The target, a T9SS C-terminal target domain-containing protein from Ignavibacteria (possibly one domain of it), has this sequence: MQFEFALEQNYPNPFNPVTTINFTLPNVGTTHELSQQAKLTVYNLLGQEVRTLVNEAKPAGSYQIQFDASDLPSGIYFYSLTYGNHIQTRKLALLK

The starting binder is this nanobody: EVQLQASGGGFVQPGGSLRLSCAASGSTSGVDLIGWFRQAPGKEREFVSAIDTDDIGTSYYADSVKGRFTISRDNSKNTVYLQMNSLRAEDTATYYCAPVYQEGFPNRPIYWGQGTQVTVSS

A model of the two together, with the target as the first chain:
């Protein structure tokens, strides 16, 4: 089974205070059961890390995570997914 | 690459108003937001306001400035403005404007450039 690297736009967006982030991690090498470190991080506009949602080895596959931002001020944030050489970043809007 | 120059700071009494300007030159290709940030002596730099660079131009504000500050854009002058009303002593800071790129964030270096000083004092 082949998976492609993808970070989806969070839903709902704008959100208050919980949103869902879906992502897909691609196959590592020739076997889809190998894992690499997956990191999904939320940053403020200053580039400061305000939340780490995922930071662990994960095999290829499709994943879903909830982000509860009840402790963060309203504003614009970026969330970034890294997995091996892959990186993708998207914008989310917290409107409390 | 885009270059942003902040200007328009000064001395103002509490309750007064100032309008800051952020003039853009060079290429705006890839810029997703233009943001205002501020740093008071001995404090960390903080977010103030931002505006999307798309045709809609959605505006965003820190909770501490909502209702007092208004960000706007004049595309004919390649300039973003920050209208600051009902100024308070705690608004005293150096104000910076900076481009924000979604692509490459947060690994893309932020060039803060020169700021403009706003001093709110009686």
């Amino acid at each position: 089974m082949q998976f492609e690297f993808a970070l989806e736009q969070n839903y709902p967006n704008p959100f208050n205070p919980v949103t869902t982030i879906n992502f897909t991690l691609p196959n590592v090498g020739t076997t889809h059961e190998l894992s690499q470190q997956a990191k999904l991080t939320v940053y403020n506009l200053l580039g400061q890390e305000v939340r780490t949602l995922v930071n662990e080895a994960k095999p290829a596959g499709s994943y879903q995570i909830q982000f509860d931002a009840s402790d963060l001020p309203s504003g614009i944030y970026f969330y970034s997914l890294t997995y091996g050489n892959h990186i993708q970043t998207r914008k989310l809007a917290l409107l409390k | 690459e885009v270059q942003l120059q902040a200007s328009g700071g000064g001395f103002v009494q509490p309750g007064g108003s100032l309008r800051l300007s952020c003039a853009a030159s060079g290429s705006t290709s890839g810029v997703d937001l233009i943001g205002w940030f501020r740093q008071a002596p001995g404090k960390e730099r903080e977010f103030v306001s931002a505006i999307d660079t798309d045709d809609i131009g959605t505006s965003y504000y820190a909770d501490s400035v909502k209702g007092r500050f208004t960000i706007s854009r004049d595309n004919s002058k390649n300039t973003v403005y920050l209208q600051m009303n009902s100024l308070r002593a705690e608004d005293t800071a150096t104000y910076y404007c900076a481009p924000v790129y979604q692509e490459g964030f947060p690994n893309r270096p932020i060039y803060w450039g020169q700021g403009t000083q706003v001093t709110v004092s009686s």

The site consists mostly of β-strands, where the target presents Tyr43, Ile76 and Phe78 along with the polar run Thr89, Arg90 and Lys91. A loop adds Leu45 and Leu46. The nanobody meets this surface with its framework and its three binding loops, CDR1 to CDR3. Numbering is sequential along each chain and follows no antibody scheme.

All structures and binding changes described here are computational predictions, not experimental observations. Each round edits the reference, the best design so far, and is compared with it.

What does Asp52→Glu do in the binder's CDR2? Predicted binding is essentially unchanged, so the starting design remains the reference. Asp52 forms a salt bridge with target Lys91, whereas the longer glutamate only grazes it. Binder Leu33 also loses contact with target Leu45. The contacts do not explain why these losses cost so little.

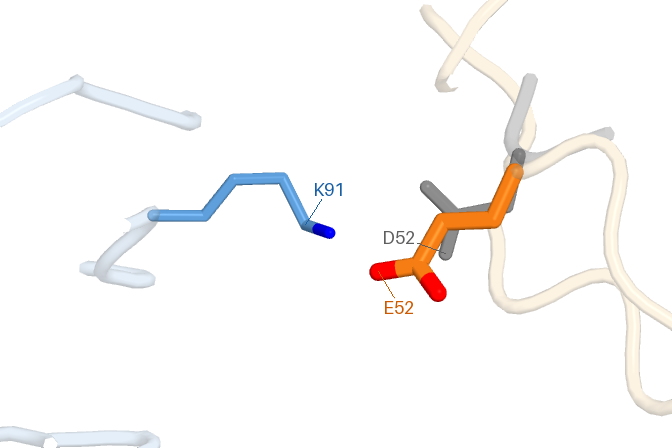
Asp52→Glu beside target Lys91, with the old side chain in gray, the new one in orange and the target in blue. These views use one predicted model apiece and draw its polar contacts as dashes; only those that persist from model to model count as bonds in the text.

How do Gln102→Met and Pro106→Met fare together in CDR3? Predicted affinity stays about level, and neither edit is kept. Met102 retains glutamine's packing against target Phe78, Thr89 and Arg90 but gives up its hydrogen bond to the Thr89 backbone. Met106 keeps proline's contact with target Tyr43 and adds Ser80 and Ile87, while binder Leu33 leaves target Leu45. Gains and losses may cancel.

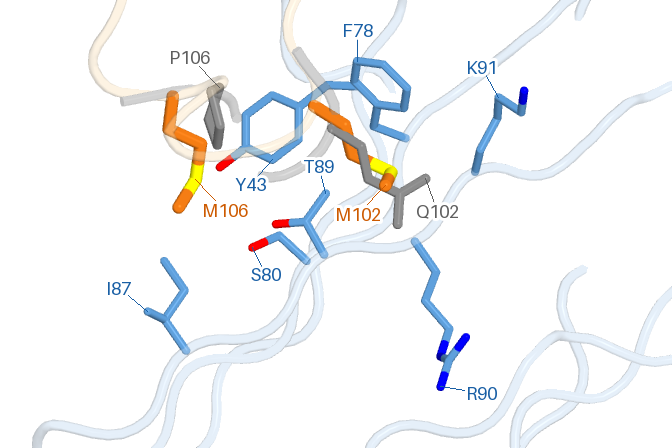
Gln102→Met and Pro106→Met, with target residues including Tyr43, Phe78, Ile87 and Thr89.

What comes of pairing Val100→Leu with Gln102→Leu in CDR3? The pair is predicted to strengthen binding and becomes part of the reference. Position 100 shifts its contact from target Phe78 to Leu45. Leu102 still lies against target Phe78, Thr89 and Arg90, without glutamine's hydrogen bond. Binder Phe105 gains packing on target Thr89, though it and binder Leu33 both lose target Leu45. The leucines may suit this hydrophobic patch better, but their contributions cannot be separated.

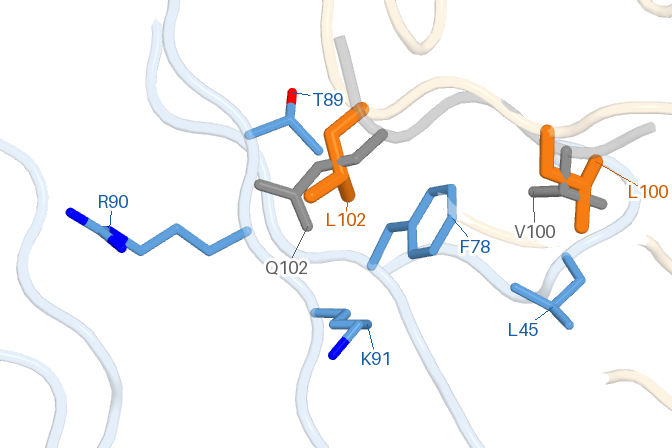
Val100→Leu and Gln102→Leu near target Leu45, Phe78, Thr89 and Arg90.

What if Leu33→Val in CDR1 accompanies Asp52→Glu in CDR2? Predicted affinity increases, and both edits are carried forward. The smaller Val33 keeps the contact with target Phe78. Glu52 now holds the salt bridge to target Lys91 and also rests against that lysine and Ile76. Binder Tyr60 gains target Gly75 and Ala93, and binder Leu100 gains target Phe78. Since Glu52 alone made little difference in the starting design, any benefit from it probably depends on its neighbours.

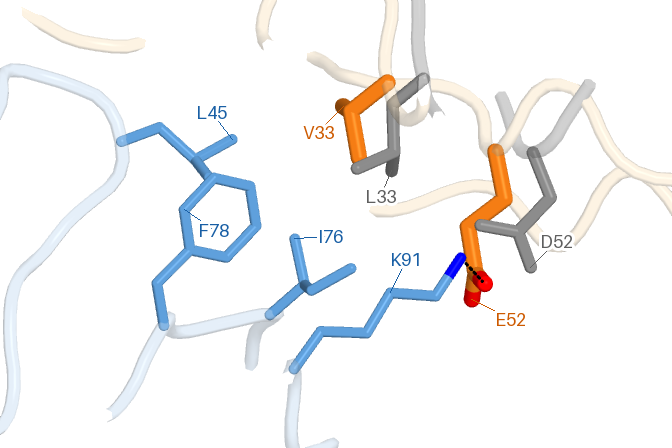
Leu33→Val and Asp52→Glu with target Leu45, Ile76, Phe78 and Lys91.

How does CDR3 respond to Pro106→Trp? The edit is predicted to weaken binding greatly and is dropped. Proline sits against target Tyr43, while tryptophan contacts Ile87 instead. Next door, binder Phe105 loses both its packing and its backbone hydrogen bond with target Thr89. Proline restricts the backbone and may help hold the loop in a shape that a bulky ring disturbs.

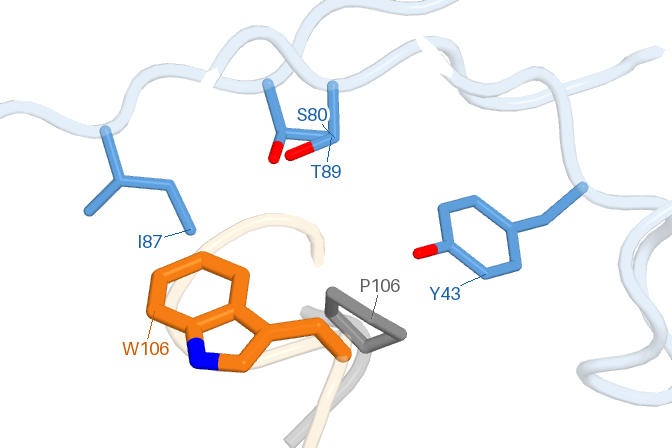
Pro106→Trp among target Tyr43, Ser80, Ile87 and Thr89.

What happens with Val33→Ser in CDR1 and Leu102→Asn in CDR3? Predicted binding is much weaker, so the reference stands. Ser33 loses target Phe78, and Asn102 only brushes the target residues that leucine covered: Phe78, Thr89, Arg90 and Lys91. Binder Glu52 and Phe105 lose some packing too. Polar side chains seem poor substitutes for hydrocarbon here, although either edit could account for most of the loss.

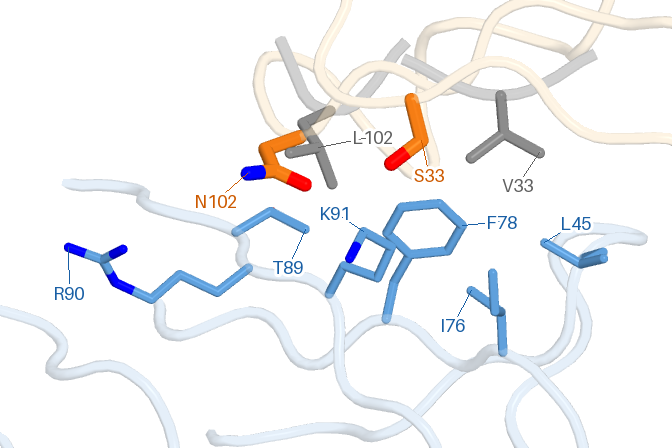
Val33→Ser and Leu102→Asn, with target residues including Phe78, Thr89, Arg90 and Lys91.

What about Val33→Phe in CDR1 with Phe105→Leu in CDR3? Together they are predicted to impair binding severely, and both are discarded. Phe33 touches target Ile76 as well as Phe78, but binder Glu52 loses its packing and binder Leu100 loses target Phe78, which suggests crowding. Leu105 keeps target Phe78 and the backbone hydrogen bond to Thr89, yet no longer packs against Tyr43, Gly47 or Thr89. Either change could be responsible.

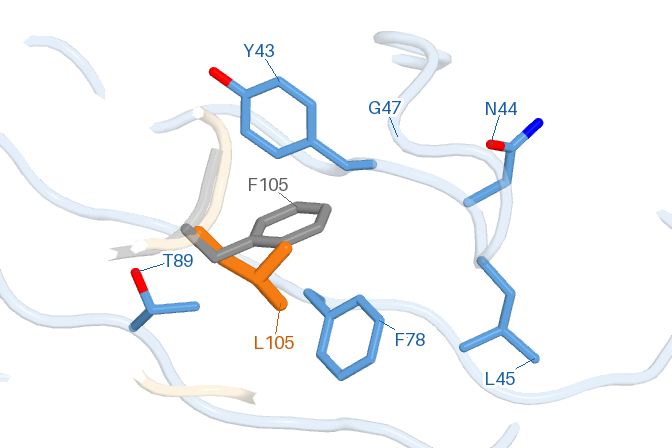
Phe105→Leu near target Tyr43, Gly47, Phe78 and Thr89.

What is the effect of Leu100→Asn in CDR3? Predicted affinity decreases, and leucine stays. Asparagine preserves the contacts with target Leu45 and Phe78 and adds a hydrogen bond to the Leu45 backbone. Binder Val33 and Tyr60 also gain contacts, so the contacts alone do not explain the result. Removing water from the amide may cost more than its new bond repays.

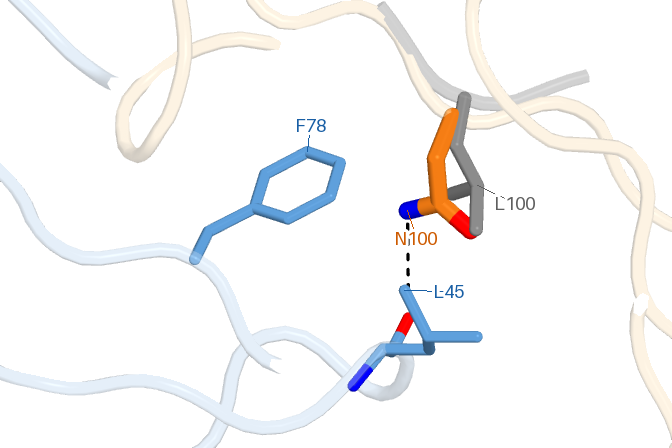
Leu100→Asn beside target Leu45 and Phe78.

Where does Pro106→Tyr in CDR3 lead? It is predicted to diminish binding and is not kept. Like tryptophan, tyrosine trades target Tyr43 for Ile87, and binder Phe105 again loses its packing and backbone hydrogen bond with target Thr89. Methionine kept Tyr43 and spared that bond in an earlier pair, so the trouble may lie more in aromatic bulk than in losing proline.

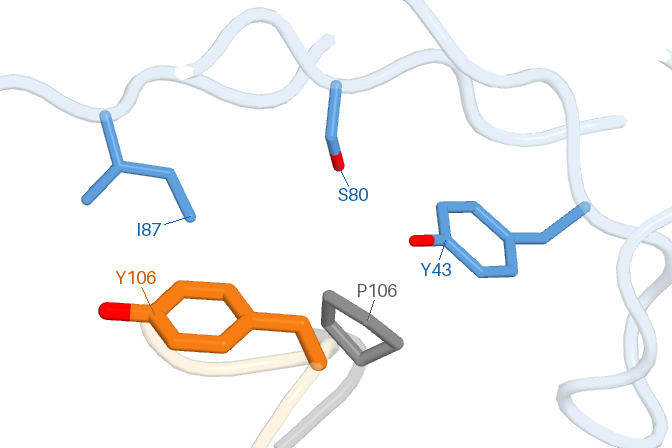
Pro106→Tyr with target Tyr43, Ser80 and Ile87.

How does the design take Leu102→Asp in CDR3? Predicted affinity decreases sharply, leaving the reference as it is. Aspartate forms a salt bridge with target Lys91 but loses leucine's contacts with Thr89 and Arg90. Meanwhile binder Glu52 loses its own bridge and packing with that lysine, and binder Val33 leaves target Phe78. The two acids appear to compete for one partner, so packing is sacrificed merely to move a salt bridge.

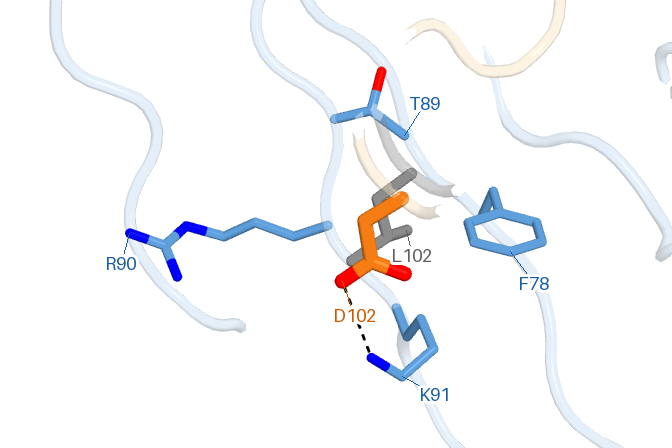
Leu102→Asp among target Phe78, Thr89, Arg90 and Lys91.

What do Ala50→Phe in CDR2 and Ile110→Phe in CDR3 bring? Predicted binding is far weaker, and neither is retained. Ala50 scarcely reaches target Leu45, whereas Phe50 presses on it and on Ile76. Phe110 adds target Leu45 to isoleucine's contact with Leu46. However, binder Val33 loses target Phe78, and the binder's framework Arg45 loses target Leu46. One or both rings may overfill an already occupied space.

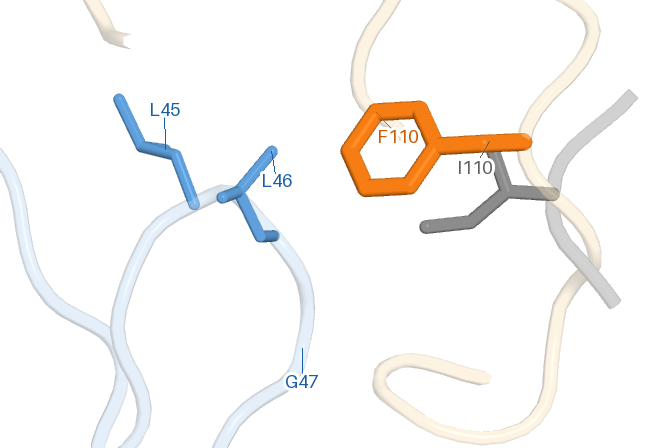
Ile110→Phe beside target Leu45, Leu46 and Gly47.

What follows from Phe105→Trp in CDR3? This edit is predicted to boost binding, giving a new reference. Tryptophan keeps phenylalanine's contacts with target Tyr43, Gly47, Phe78 and Thr89, including the backbone hydrogen bond, and also reaches Leu45. Its larger ring system probably covers more hydrophobic surface without displacing neighbouring contacts.

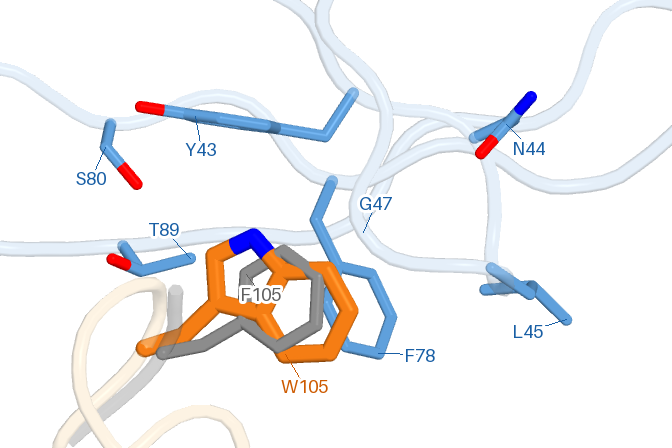
Phe105→Trp with target Tyr43, Leu45, Gly47, Phe78 and Thr89.

How do Asp54→Asn in CDR2 and Trp105→Tyr in CDR3 turn out? They are predicted to weaken binding substantially and are set aside. Asp54 has no consistent target contact, and Asn54 only skims target Lys91. Tyr105 adds hydrogen bonds to the target backbone at Asn44 and Gly47 but loses packing against Leu45 and Gly47. That lost coverage is a plausible cause, though removing the charge at position 54 may matter too.

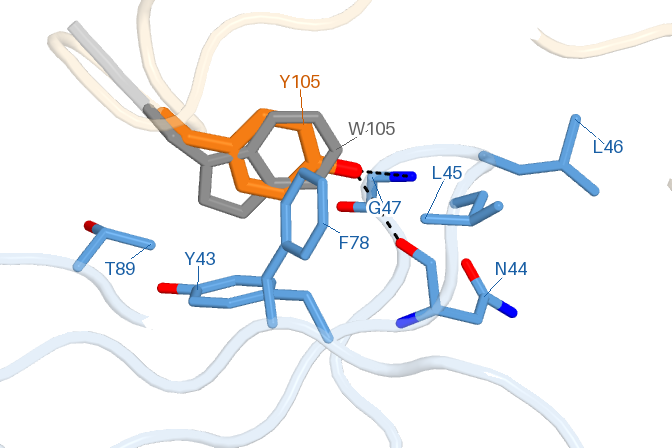
Trp105→Tyr near target Tyr43, Asn44, Leu45, Gly47 and Phe78.

What does Val33→Tyr do in CDR1? Predicted affinity decreases steeply, so valine remains. Val33 rests against target Phe78, but the tyrosine variant cannot be placed reliably, leaving no new contacts to interpret. A large ring may simply not fit there.

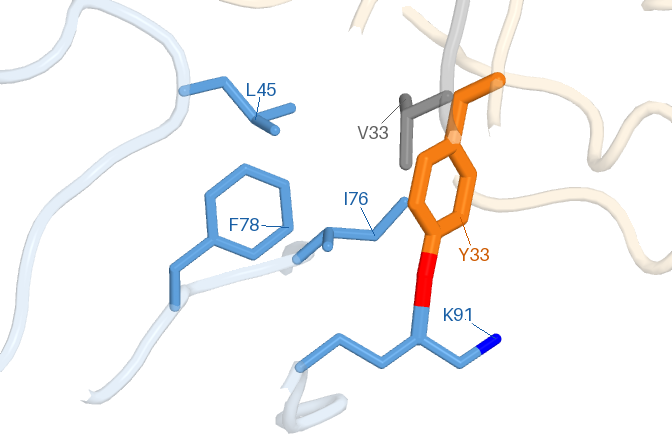
Val33→Tyr with target Leu45, Ile76, Phe78 and Lys91.

What results from Leu100→Ile plus Trp105→Phe in CDR3? The combination is predicted to diminish binding greatly and is not adopted. Both positions lose target Leu45, and Phe105 also lacks tryptophan's packing and backbone hydrogen bond with target Thr89. Binder Val33 picks up target Leu45, while binder Arg45 loses target Leu46. A looser hold on the target's leucine loop may contribute.

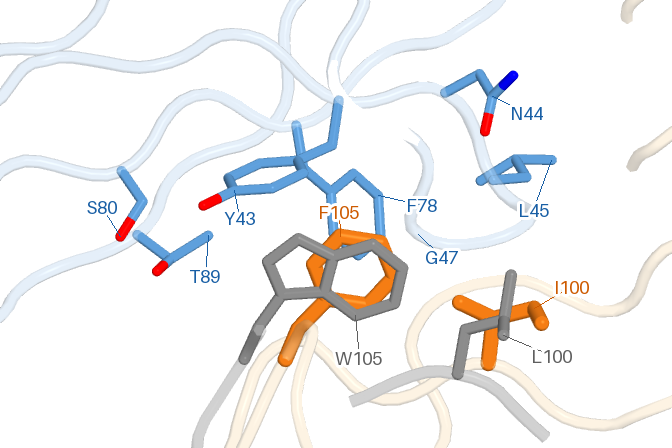
Leu100→Ile and Trp105→Phe near target Tyr43, Leu45, Phe78 and Thr89.

And Leu100→Ile on its own? Predicted binding is much weaker, and the reference is unchanged. Isoleucine keeps target Phe78 but misses Leu45, and binder Glu52 loses its packing against target Lys91. This edit is therefore enough for a large predicted loss even with Trp105 present. Isoleucine branches closer to the backbone than leucine, so shape seems to matter as well as hydrophobicity. The original valine, branched in the same way, also touched only Phe78.

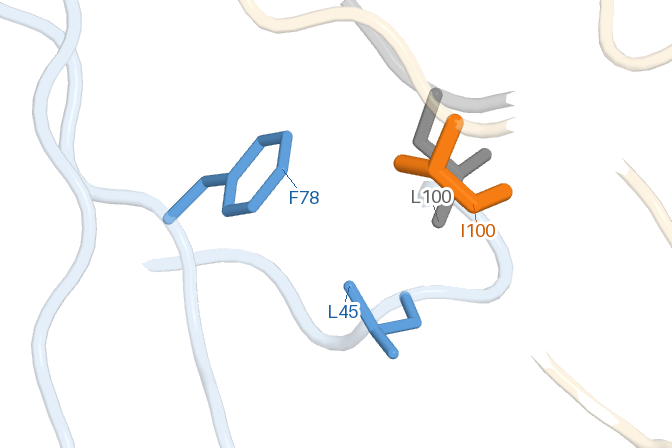
Leu100→Ile beside target Leu45 and Phe78.

How does Val33→Ile in CDR1 combine with Leu100→Asn in CDR3? The pair is predicted to impair binding heavily, and neither edit survives. Ile33 extends from target Phe78 to Leu45, Ile76 and Lys91, while Asn100 again keeps leucine's contacts and bonds to the target Leu45 backbone. Yet binder Glu52 loses packing on target Lys91, and binder Trp105 loses target Leu45. Crowding may compound the cost of burying an amide, although Ile33 is not tested alone.

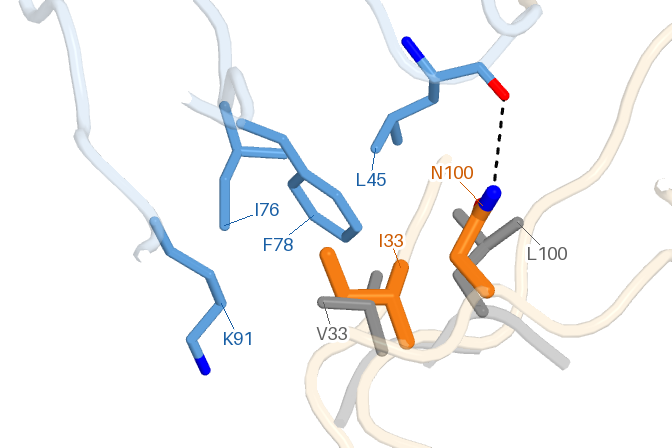
Val33→Ile and Leu100→Asn with target Leu45, Ile76, Phe78 and Lys91.

The best design overall carries Leu33→Val, Asp52→Glu, Val100→Leu, Gln102→Leu and Phe105→Trp. Its predicted binding is far stronger than that of the starting nanobody, and its interface is modelled with confidence.

Its sequence is: EVQLQASGGGFVQPGGSLRLSCAASGSTSGVDVIGWFRQAPGKEREFVSAIETDDIGTSYYADSVKGRFTISRDNSKNTVYLQMNSLRAEDTATYYCAPLYLEGWPNRPIYWGQGTQVTVSS

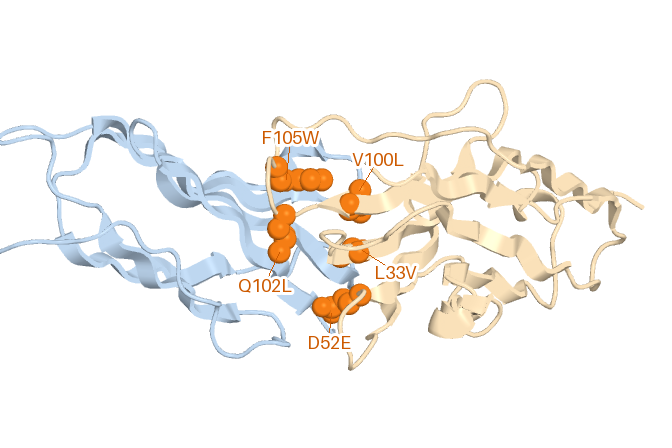
The whole final complex, with the target in pale blue, the binder in pale orange and the side chains that differ from the start as orange spheres.

For this target, the predictions favor closely fitted hydrophobic cover over its Leu45 and Phe78. The binder's CDR3 supplies much of it: leucine at 100 spans both residues, leucine at 102 extends from Phe78 to target Thr89 through Lys91, and tryptophan at 105 packs broadly while keeping a backbone hydrogen bond to Thr89. Proline at 106 rests on target Tyr43. Alongside these, the favored pairing is a compact valine at 33 with glutamate at 52 as the acidic partner for target Lys91. Binder Phe37, Arg45, Phe47, Ile110 and Trp112 surround the target's leucine loop, and binder Tyr60 covers target Ile76, though none is tested individually.

The predictions disfavor aromatic rings at binder positions 33 and 106, isoleucine or asparagine at 100, and a competing acid at 102. They also go against the paired polar edits at 33 and 102 and the paired phenylalanines at 50 and 110. An added hydrogen bond or salt bridge does not by itself improve predicted binding, particularly when it costs existing packing.